User: A loop glutamate stands out at this mostly helical site on a DUF721 domain-containing protein from Porphyromonas. How does the antibody Fv meet it?

Target: MEKSEIQKVDQVIRAWLEDEPLMYERLLEVEALEALPQVLGPLYKFLGRSRIHDGVLYLTFNSSVVRSQLSNNKAELLLRLNTAVGAELIRQIVFL

Starting Fv: VH: QVQLVQSGAEVKKPGSSVKVSCKASGYTFRNRMIHWVRQAPGQGLEWMGIISPGLGLTYYNQRFKGRVTITADESTSTAYMELSSLRSEDTAVYYCARQEPYYIGFGYWGQGTLVTVSS VL: DIVMTQTPLSLSVTPGQPASISCRSSQSLLVSVGISLLHWYLQKPGQSPQLLIYKASNRFSGVPDRFSGSGSGTDFTLKISRVEAEDVGVYYCMQSWELPTTFGQGTKLEIK

This is the structural model for those sequences.
Amino acid sequence: MEKSEIQKVDQVIRAWLEDEPLMYERLLEVEALEALPQVLGPLYKFLGRSRIHDGVLYLTFNSSVVRSQLSNNKAELLLRLNTAVGAELIRQIVFL
Amino acid sequence: QVQLVQSGAEVKKPGSSVKVSCKASGYTFRNRMIHWVRQAPGQGLEWMGIISPGLGLTYYNQRFKGRVTITADESTSTAYMELSSLRSEDTAVYYCARQEPYYIGFGYWGQGTLVTVSS
Amino acid sequence: DIVMTQTPLSLSVTPGQPASISCRSSQSLLVSVGISLLHWYLQKPGQSPQLLIYKASNRFSGVPDRFSGSGSGTDFTLKISRVEAEDVGVYYCMQSWELPTTFGQGTKLEIK
Repeated sequence: MEKSEIQKVDQVIRAWLEDEPLMYERLLEVEALEALPQVLGPLYKFLGRSRIHDGVLYLTFNSSVVRSQLSNNKAELLLRLNTAVGAELIRQIVFL
Repeated sequence: QVQLVQSGAEVKKPGSSVKVSCKASGYTFRNRMIHWVRQAPGQGLEWMGIISPGLGLTYYNQRFKGRVTITADESTSTAYMELSSLRSEDTAVYYCARQEPYYIGFGYWGQGTLVTVSS
Repeated sequence: DIVMTQTPLSLSVTPGQPASISCRSSQSLLVSVGISLLHWYLQKPGQSPQLLIYKASNRFSGVPDRFSGSGSGTDFTLKISRVEAEDVGVYYCMQSWELPTTFGQGTKLEIK
């Protein structure tokens, strides 16, 4: 299959997934977690666990200083993550 | 059919403000980010800021800090960009654009709103 | 801010001939293997910009297959295999890796 044909198939599958709200949300959750390295930048190395459940992103950090600083910037972090996926997927961030 | 329809052209005096509207249709308005981009005559594209309509969160290009305000009204599916303390160099076409999911960029743009600032 | 640099800034092409536009970012736009957050837009005279290529190499819906994108990380290329009269306009690359999102200066394509 040529590269151009693969691109057309991918576009059709993505359009179909946008008509399936539950599967669409699950794919966006995966992409949001995959965006954490770019969004956190140098602070990514302090990230422990990450998961999304019911629009809430749960994060743990290996540094209390990093956790505190990110907690003070939740709104910007939330905006950057939702911007990375192109949708209002995450409504809240919780630091565990 | 996704559409972004902007308000009409405006002529403004220096020191005044302008508020451009962007009415969205064909999708669930609160689910997608809206960007604002401007283009001075004969110049390139300049990003101004973004809004998350459902959460009301914004981020602005620092060069406009203090002068640009972006808002959204979910009940009318309309985003707004207000630029205050207008100068002649703010003469430009102002665009709204919807960000697409899956890292695709700006798939849908408004038709543009010419704002002319002259004394 | 990530600086996007396009070359050339102006291009005159005989109809039916290929064209190539380069875009370089001041830092890597790579998110994961095979994914770079670099997009190409065409602004035809008197029109709004329109998305051509997303994620470096994927054509957006309705874009003719004579348009192709390549590159990764910091260096990207948009190619038009056979330029047509309707391809006249200004081409912009854009990064979506971070906020603020930024555009290249634009490349004006004209027909000889």

Reply: That is E88, hydrogen-bonded by H:N31, H:S52, H:G54 and H:L55. H: and L: mark the heavy and light chains, target residues have no prefix, and numbering is sequential along each chain. Every structure and binding effect here is computed, not measured.

User: Framework residue L:Y54 grazes D10 and Q11. Is L:Y54→S likely to hurt binding?

Reply: No, it is predicted to help, and becomes the running best. Serine makes no lasting contact, while L:V33 now rests against E34. Removing the bulky ring may let the light chain settle better.

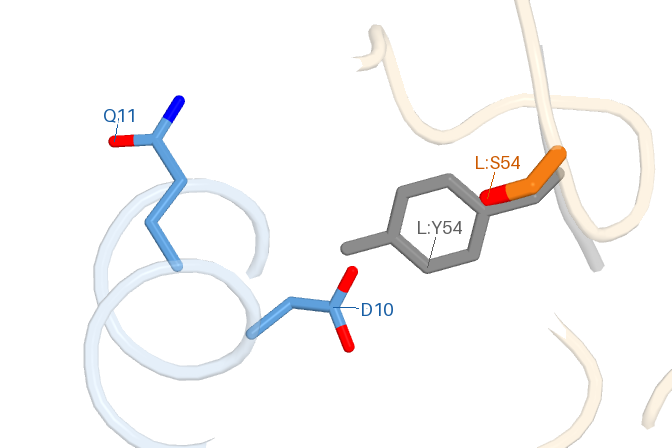
L:Y54→S near D10 and Q11, with the old side chain gray, the new one orange and target residues blue. Dashes in these pictures mark polar contacts in a single prediction; the text follows the consensus of the predictions, so the two can differ.

User: H:N31 bonds to E88 backbone to backbone. How does H:N31→I change affinity?

Reply: Predicted affinity is about unchanged, so asparagine stays. Isoleucine touches P21 and keeps the E88 bond, presumably because that bond needs no particular side chain.

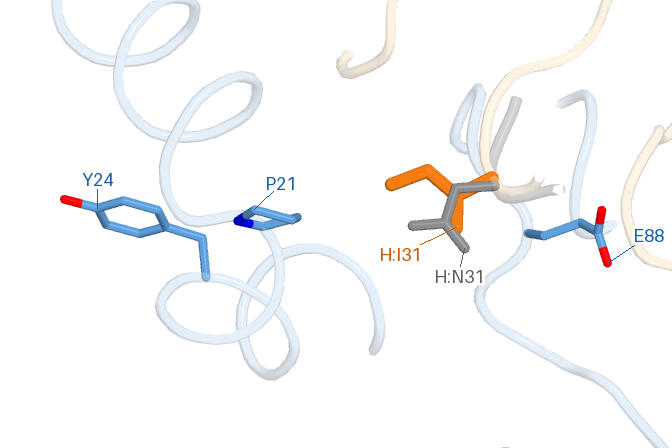
H:N31→I with P21, Y24 and E88.

User: H:Y102 lies against E31 and shares a backbone hydrogen bond with V85. Is H:Y102→F stronger or weaker than the running best?

Reply: Stronger in the prediction, so it carries forward. Phenylalanine keeps both contacts and adds L17, Y24, L27 and L28. Dropping the hydroxyl probably suits this largely hydrophobic patch.

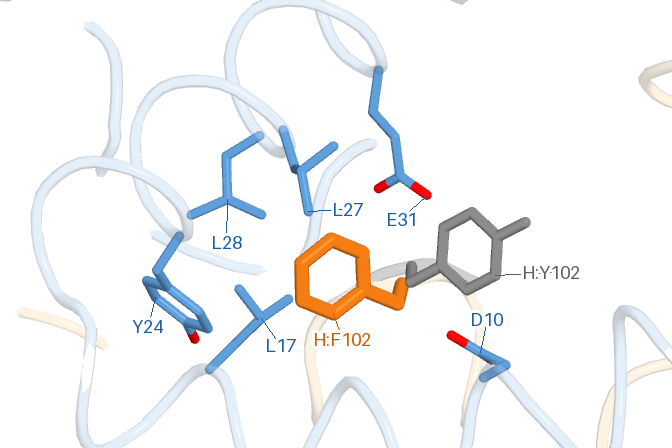
H:Y102→F among L17, Y24, L27, L28 and E31.

User: H:Q99 hydrogen-bonds to the T83 backbone and touches G86. Would H:Q99→Y hurt?

Reply: Yes, predicted binding suffers badly, and glutamine stays. The mutant has no reliable placement on the target; tyrosine may be too large for this spot.

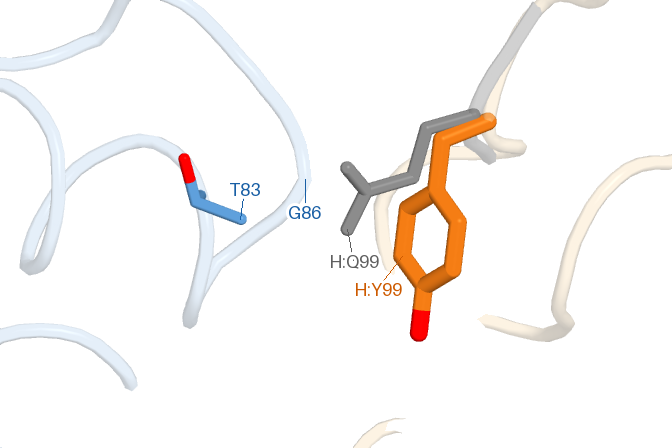
H:Q99→Y laid onto the earlier pose, beside T83 and G86.

User: L:F60 just brushes Q11. What does L:F60→V do to affinity?

Reply: Little change is expected, and the running best stands. Valine has no stable contact, suggesting the ring adds little. A salt bridge from H:R30 to E88 also disappears without evident cost.

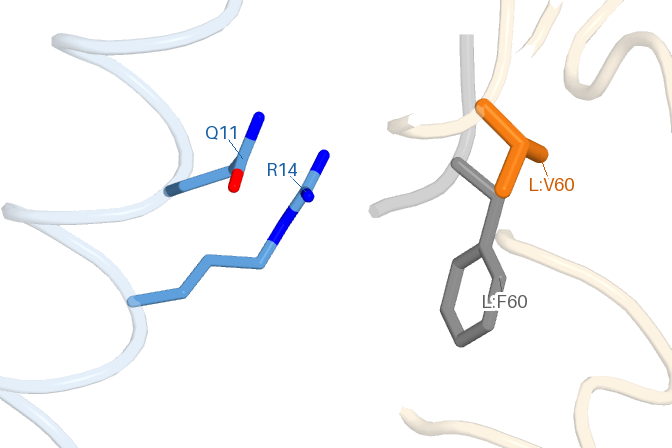
L:F60→V near Q11 and R14.

User: H:I104 rests against R14. Is the H:I104→R mutant stronger or weaker?

Reply: Far weaker by prediction, so it is dropped. The arginine forms a salt bridge with E18 but brings its positive charge against R14. That repulsion plausibly outweighs the new bridge.

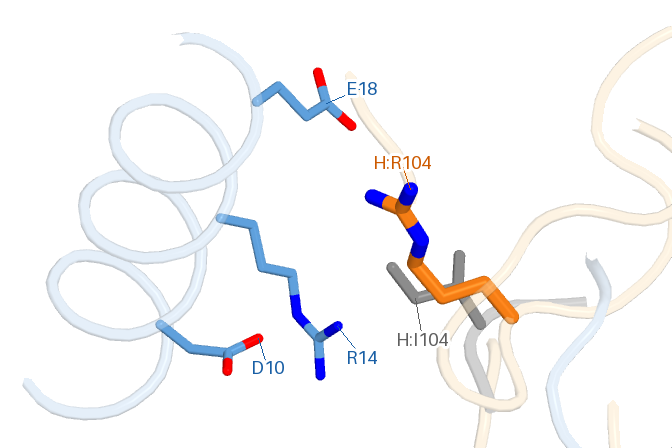
H:I104→R with D10, R14 and E18.

User: H:L55 contacts L78, E88 and R91. Is H:L55→I likely to do harm?

Reply: Yes, a large loss is predicted, and leucine stays. Isoleucine retains L78 and E88, including the backbone hydrogen bond, but loses R91. Branching nearer the backbone may fit poorly, though the contacts hardly explain so large an effect.

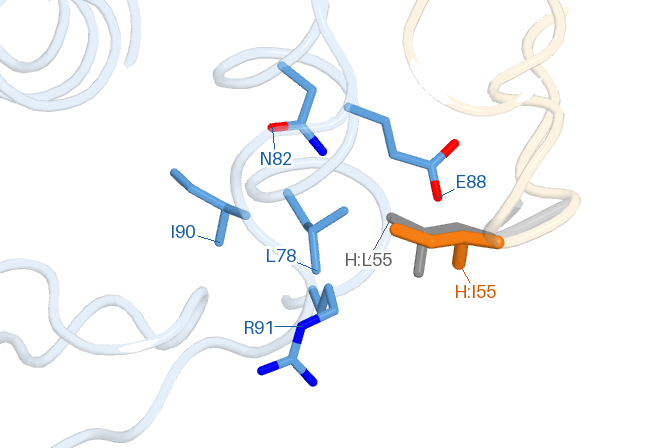
H:L55→I with L78, N82, E88, I90 and R91.

User: Back to H:Q99, which meets T83 and G86. How does H:Q99→H affect affinity?

Reply: Computed affinity is about level, so glutamine remains. Histidine preserves the bond to the T83 backbone and touches both residues. It apparently supplies a hydrogen bond in a space that the larger tyrosine cannot fit.

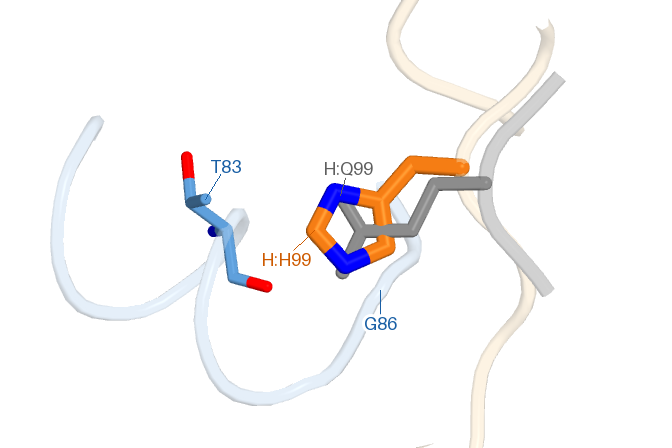
H:Q99→H beside T83 and G86.

User: L:V31 skims Q38, as L:F60 does Q11. Is L:V31→T/L:F60→L stronger or weaker?

Reply: Stronger as modelled, and both mutations join the running best. Threonine still only skims Q38, and leucine holds no contact. Elsewhere, L:S32 gains P37, and H:M33 gains A87 and E88. The benefit may be indirect, and neither mutation can be credited alone.

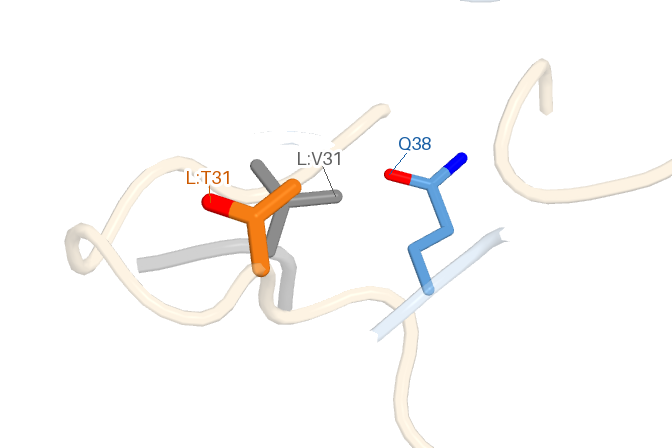
L:V31→T beside Q38.

User: L:S57 has no consistent partner on the target. Would L:S57→A hurt?

Reply: No, the predicted interaction stays about the same, and serine is retained. Alanine lightly touches K3 and Q7, and the L:R59 backbone bonds to Q7. These peripheral contacts seem to matter little.

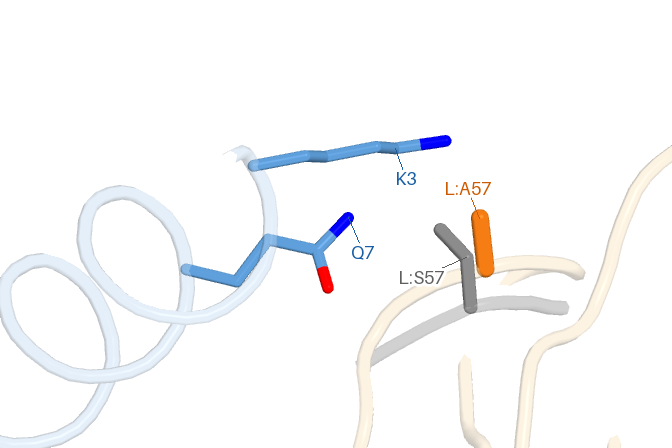
L:S57→A near K3 and Q7.

User: H:M33 sits against N82, A87 and E88. How does H:M33→W change affinity?

Reply: It sharply lowers predicted affinity, so methionine stays. No dependable bound arrangement emerges. The rigid indole probably overfills a space that flexible methionine can adapt to.

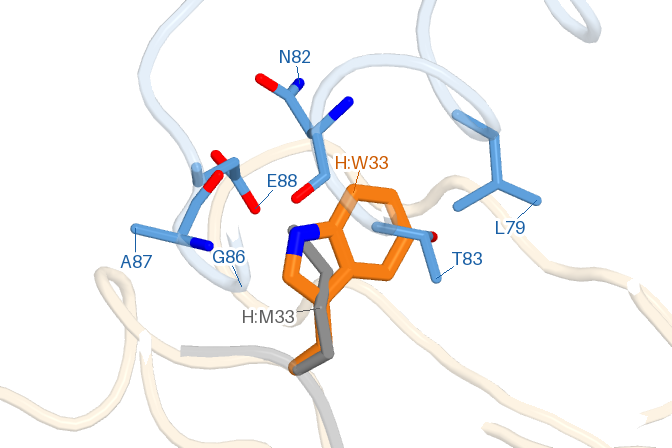
H:M33→W laid onto the earlier pose, with N82, T83, A87 and E88.

User: H:F102 now touches R14, Y24, L27, L28 and E31 and bonds to the V85 backbone, while L:L99 touches T83. Is H:F102→D/L:L99→I stronger or weaker?

Reply: Much weaker in the prediction, and neither is kept. The antibody shifts, bringing aspartate to G86 and A87, and isoleucine to L22 and L27. A charge facing the hydrophobic patch is a plausible cause, but the two effects cannot be separated.

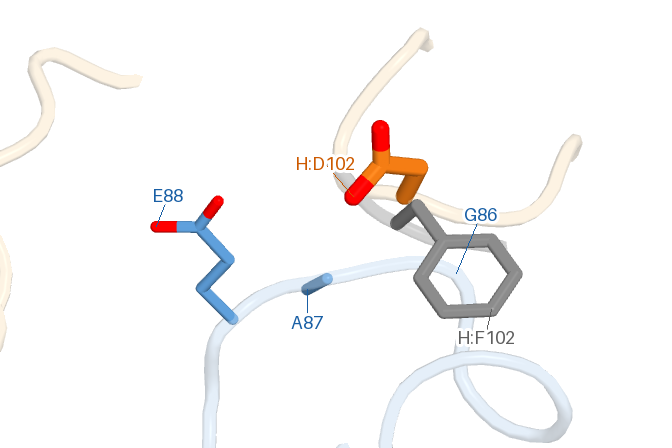
H:F102→D with G86, A87 and E88, the old binder laid onto the new pose.

User: Starting from those same H:F102 contacts, is H:F102→N alone likely to hurt?

Reply: Yes, it is expected to weaken binding, so phenylalanine stays. Asparagine hydrogen-bonds to E31 and keeps the V85 bond, but gives up Y24, L27 and L28. The polar contact apparently cannot repay the lost packing.

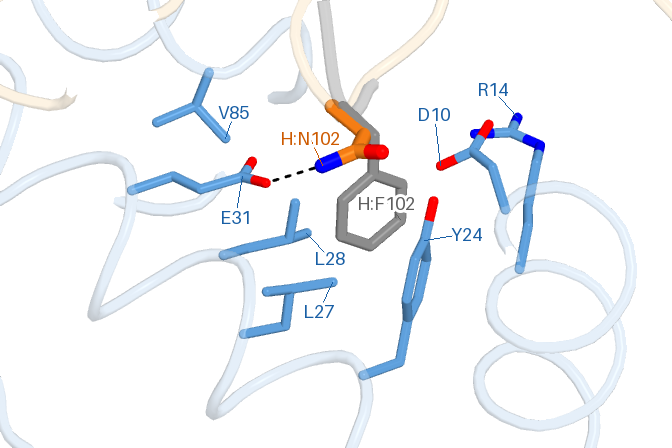
H:F102→N with Y24, L27, L28, E31 and V85.

User: H:Y103 leans on E31. What does H:Y103→T do to affinity?

Reply: It raises predicted affinity and becomes the running best. Threonine only grazes R14, and H:I104 gains V85, while H:M33 loses A87 and E88 and H:F102 loses its V85 bond. A smaller residue may let CDR-H3 resettle, but the contacts do not clearly explain the gain.

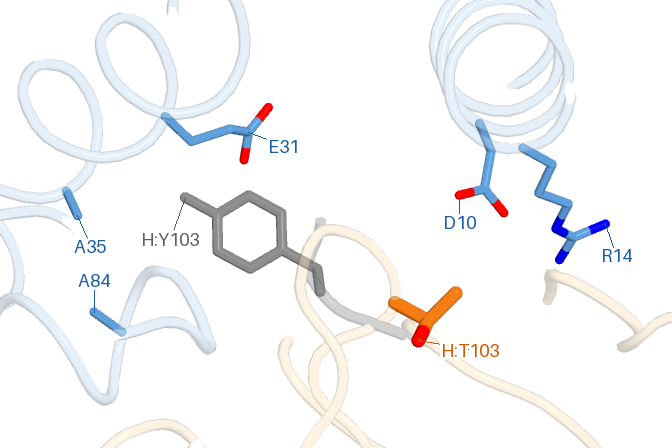
H:Y103→T with R14, E31, A35 and A84.

User: H:Y59 lightly touches E76, L79 and R80, and H:F102 covers Y24, L27, L28 and E31. Is H:Y59→L/H:F102→M stronger or weaker?

Reply: Far weaker as computed, so the running best holds. Leucine settles against E76 and L79; methionine regains the V85 backbone bond but misses L27. Losing either aromatic ring, or both, could be responsible.

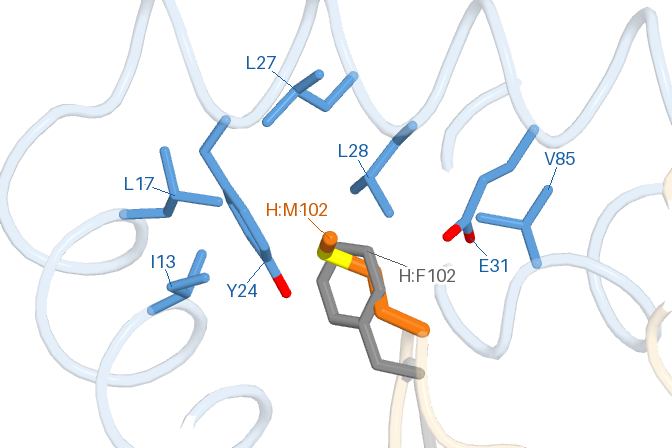
H:F102→M with Y24, L27, L28, E31 and V85.

User: H:L57 lies along A75, L78 and L79. Would H:L57→I harm the interaction?

Reply: No, predicted binding is about the same, and leucine stays. Isoleucine reaches the same residues, although H:L55 loses L78. This helix surface seems more tolerant of branching than the spot H:L55 occupies.

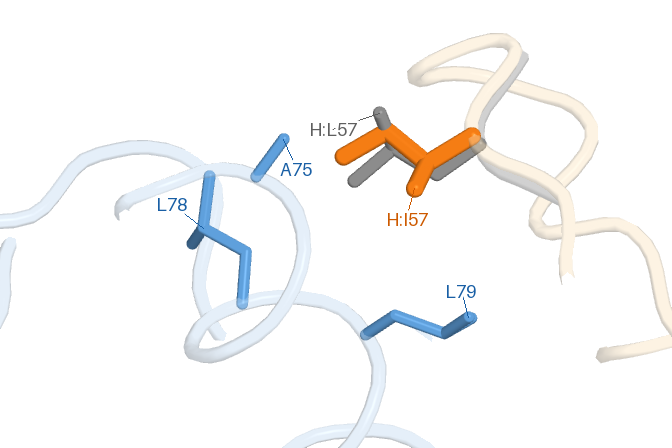
H:L57→I against A75, L78 and L79.

User: Which design is best overall?

Reply: The one carrying H:Y102→F/H:Y103→T/L:V31→T/L:Y54→S/L:F60→L. It has a confidently modelled interface and is predicted to bind far better than the start.

Its sequence: VH: QVQLVQSGAEVKKPGSSVKVSCKASGYTFRNRMIHWVRQAPGQGLEWMGIISPGLGLTYYNQRFKGRVTITADESTSTAYMELSSLRSEDTAVYYCARQEPFTIGFGYWGQGTLVTVSS VL: DIVMTQTPLSLSVTPGQPASISCRSSQSLLTSVGISLLHWYLQKPGQSPQLLISKASNRLSGVPDRFSGSGSGTDFTLKISRVEAEDVGVYYCMQSWELPTTFGQGTKLEIK

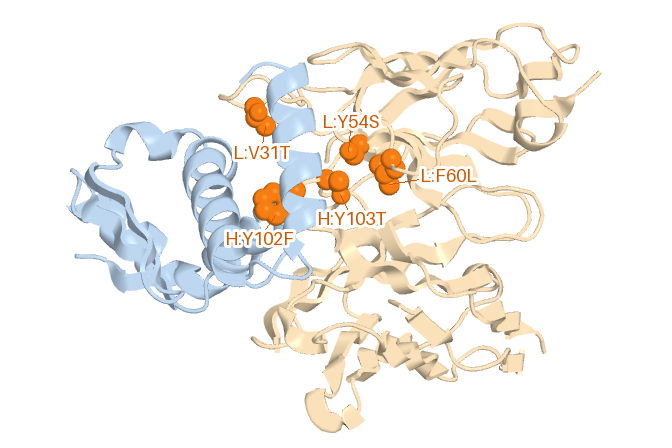
The whole final complex, with the target pale blue, the binder pale orange and side chains that differ from the start as orange spheres.

User: What does this target want from a binder?

Reply: The predictions favor a heavy chain that surrounds E88 with hydrogen bonds and sets phenylalanine at H:102 against Y24, L27 and L28. They favor flexible methionine at H:33, leucine at H:55, either leucine or isoleucine at H:57, and glutamine or histidine at H:99 to bond with the T83 backbone. Small polar residues do better than tyrosine at H:103 and L:54.

They disfavor large rings at H:33 and H:99, isoleucine at H:55, a small polar side chain at H:102, and positive charge at H:104 beside R14.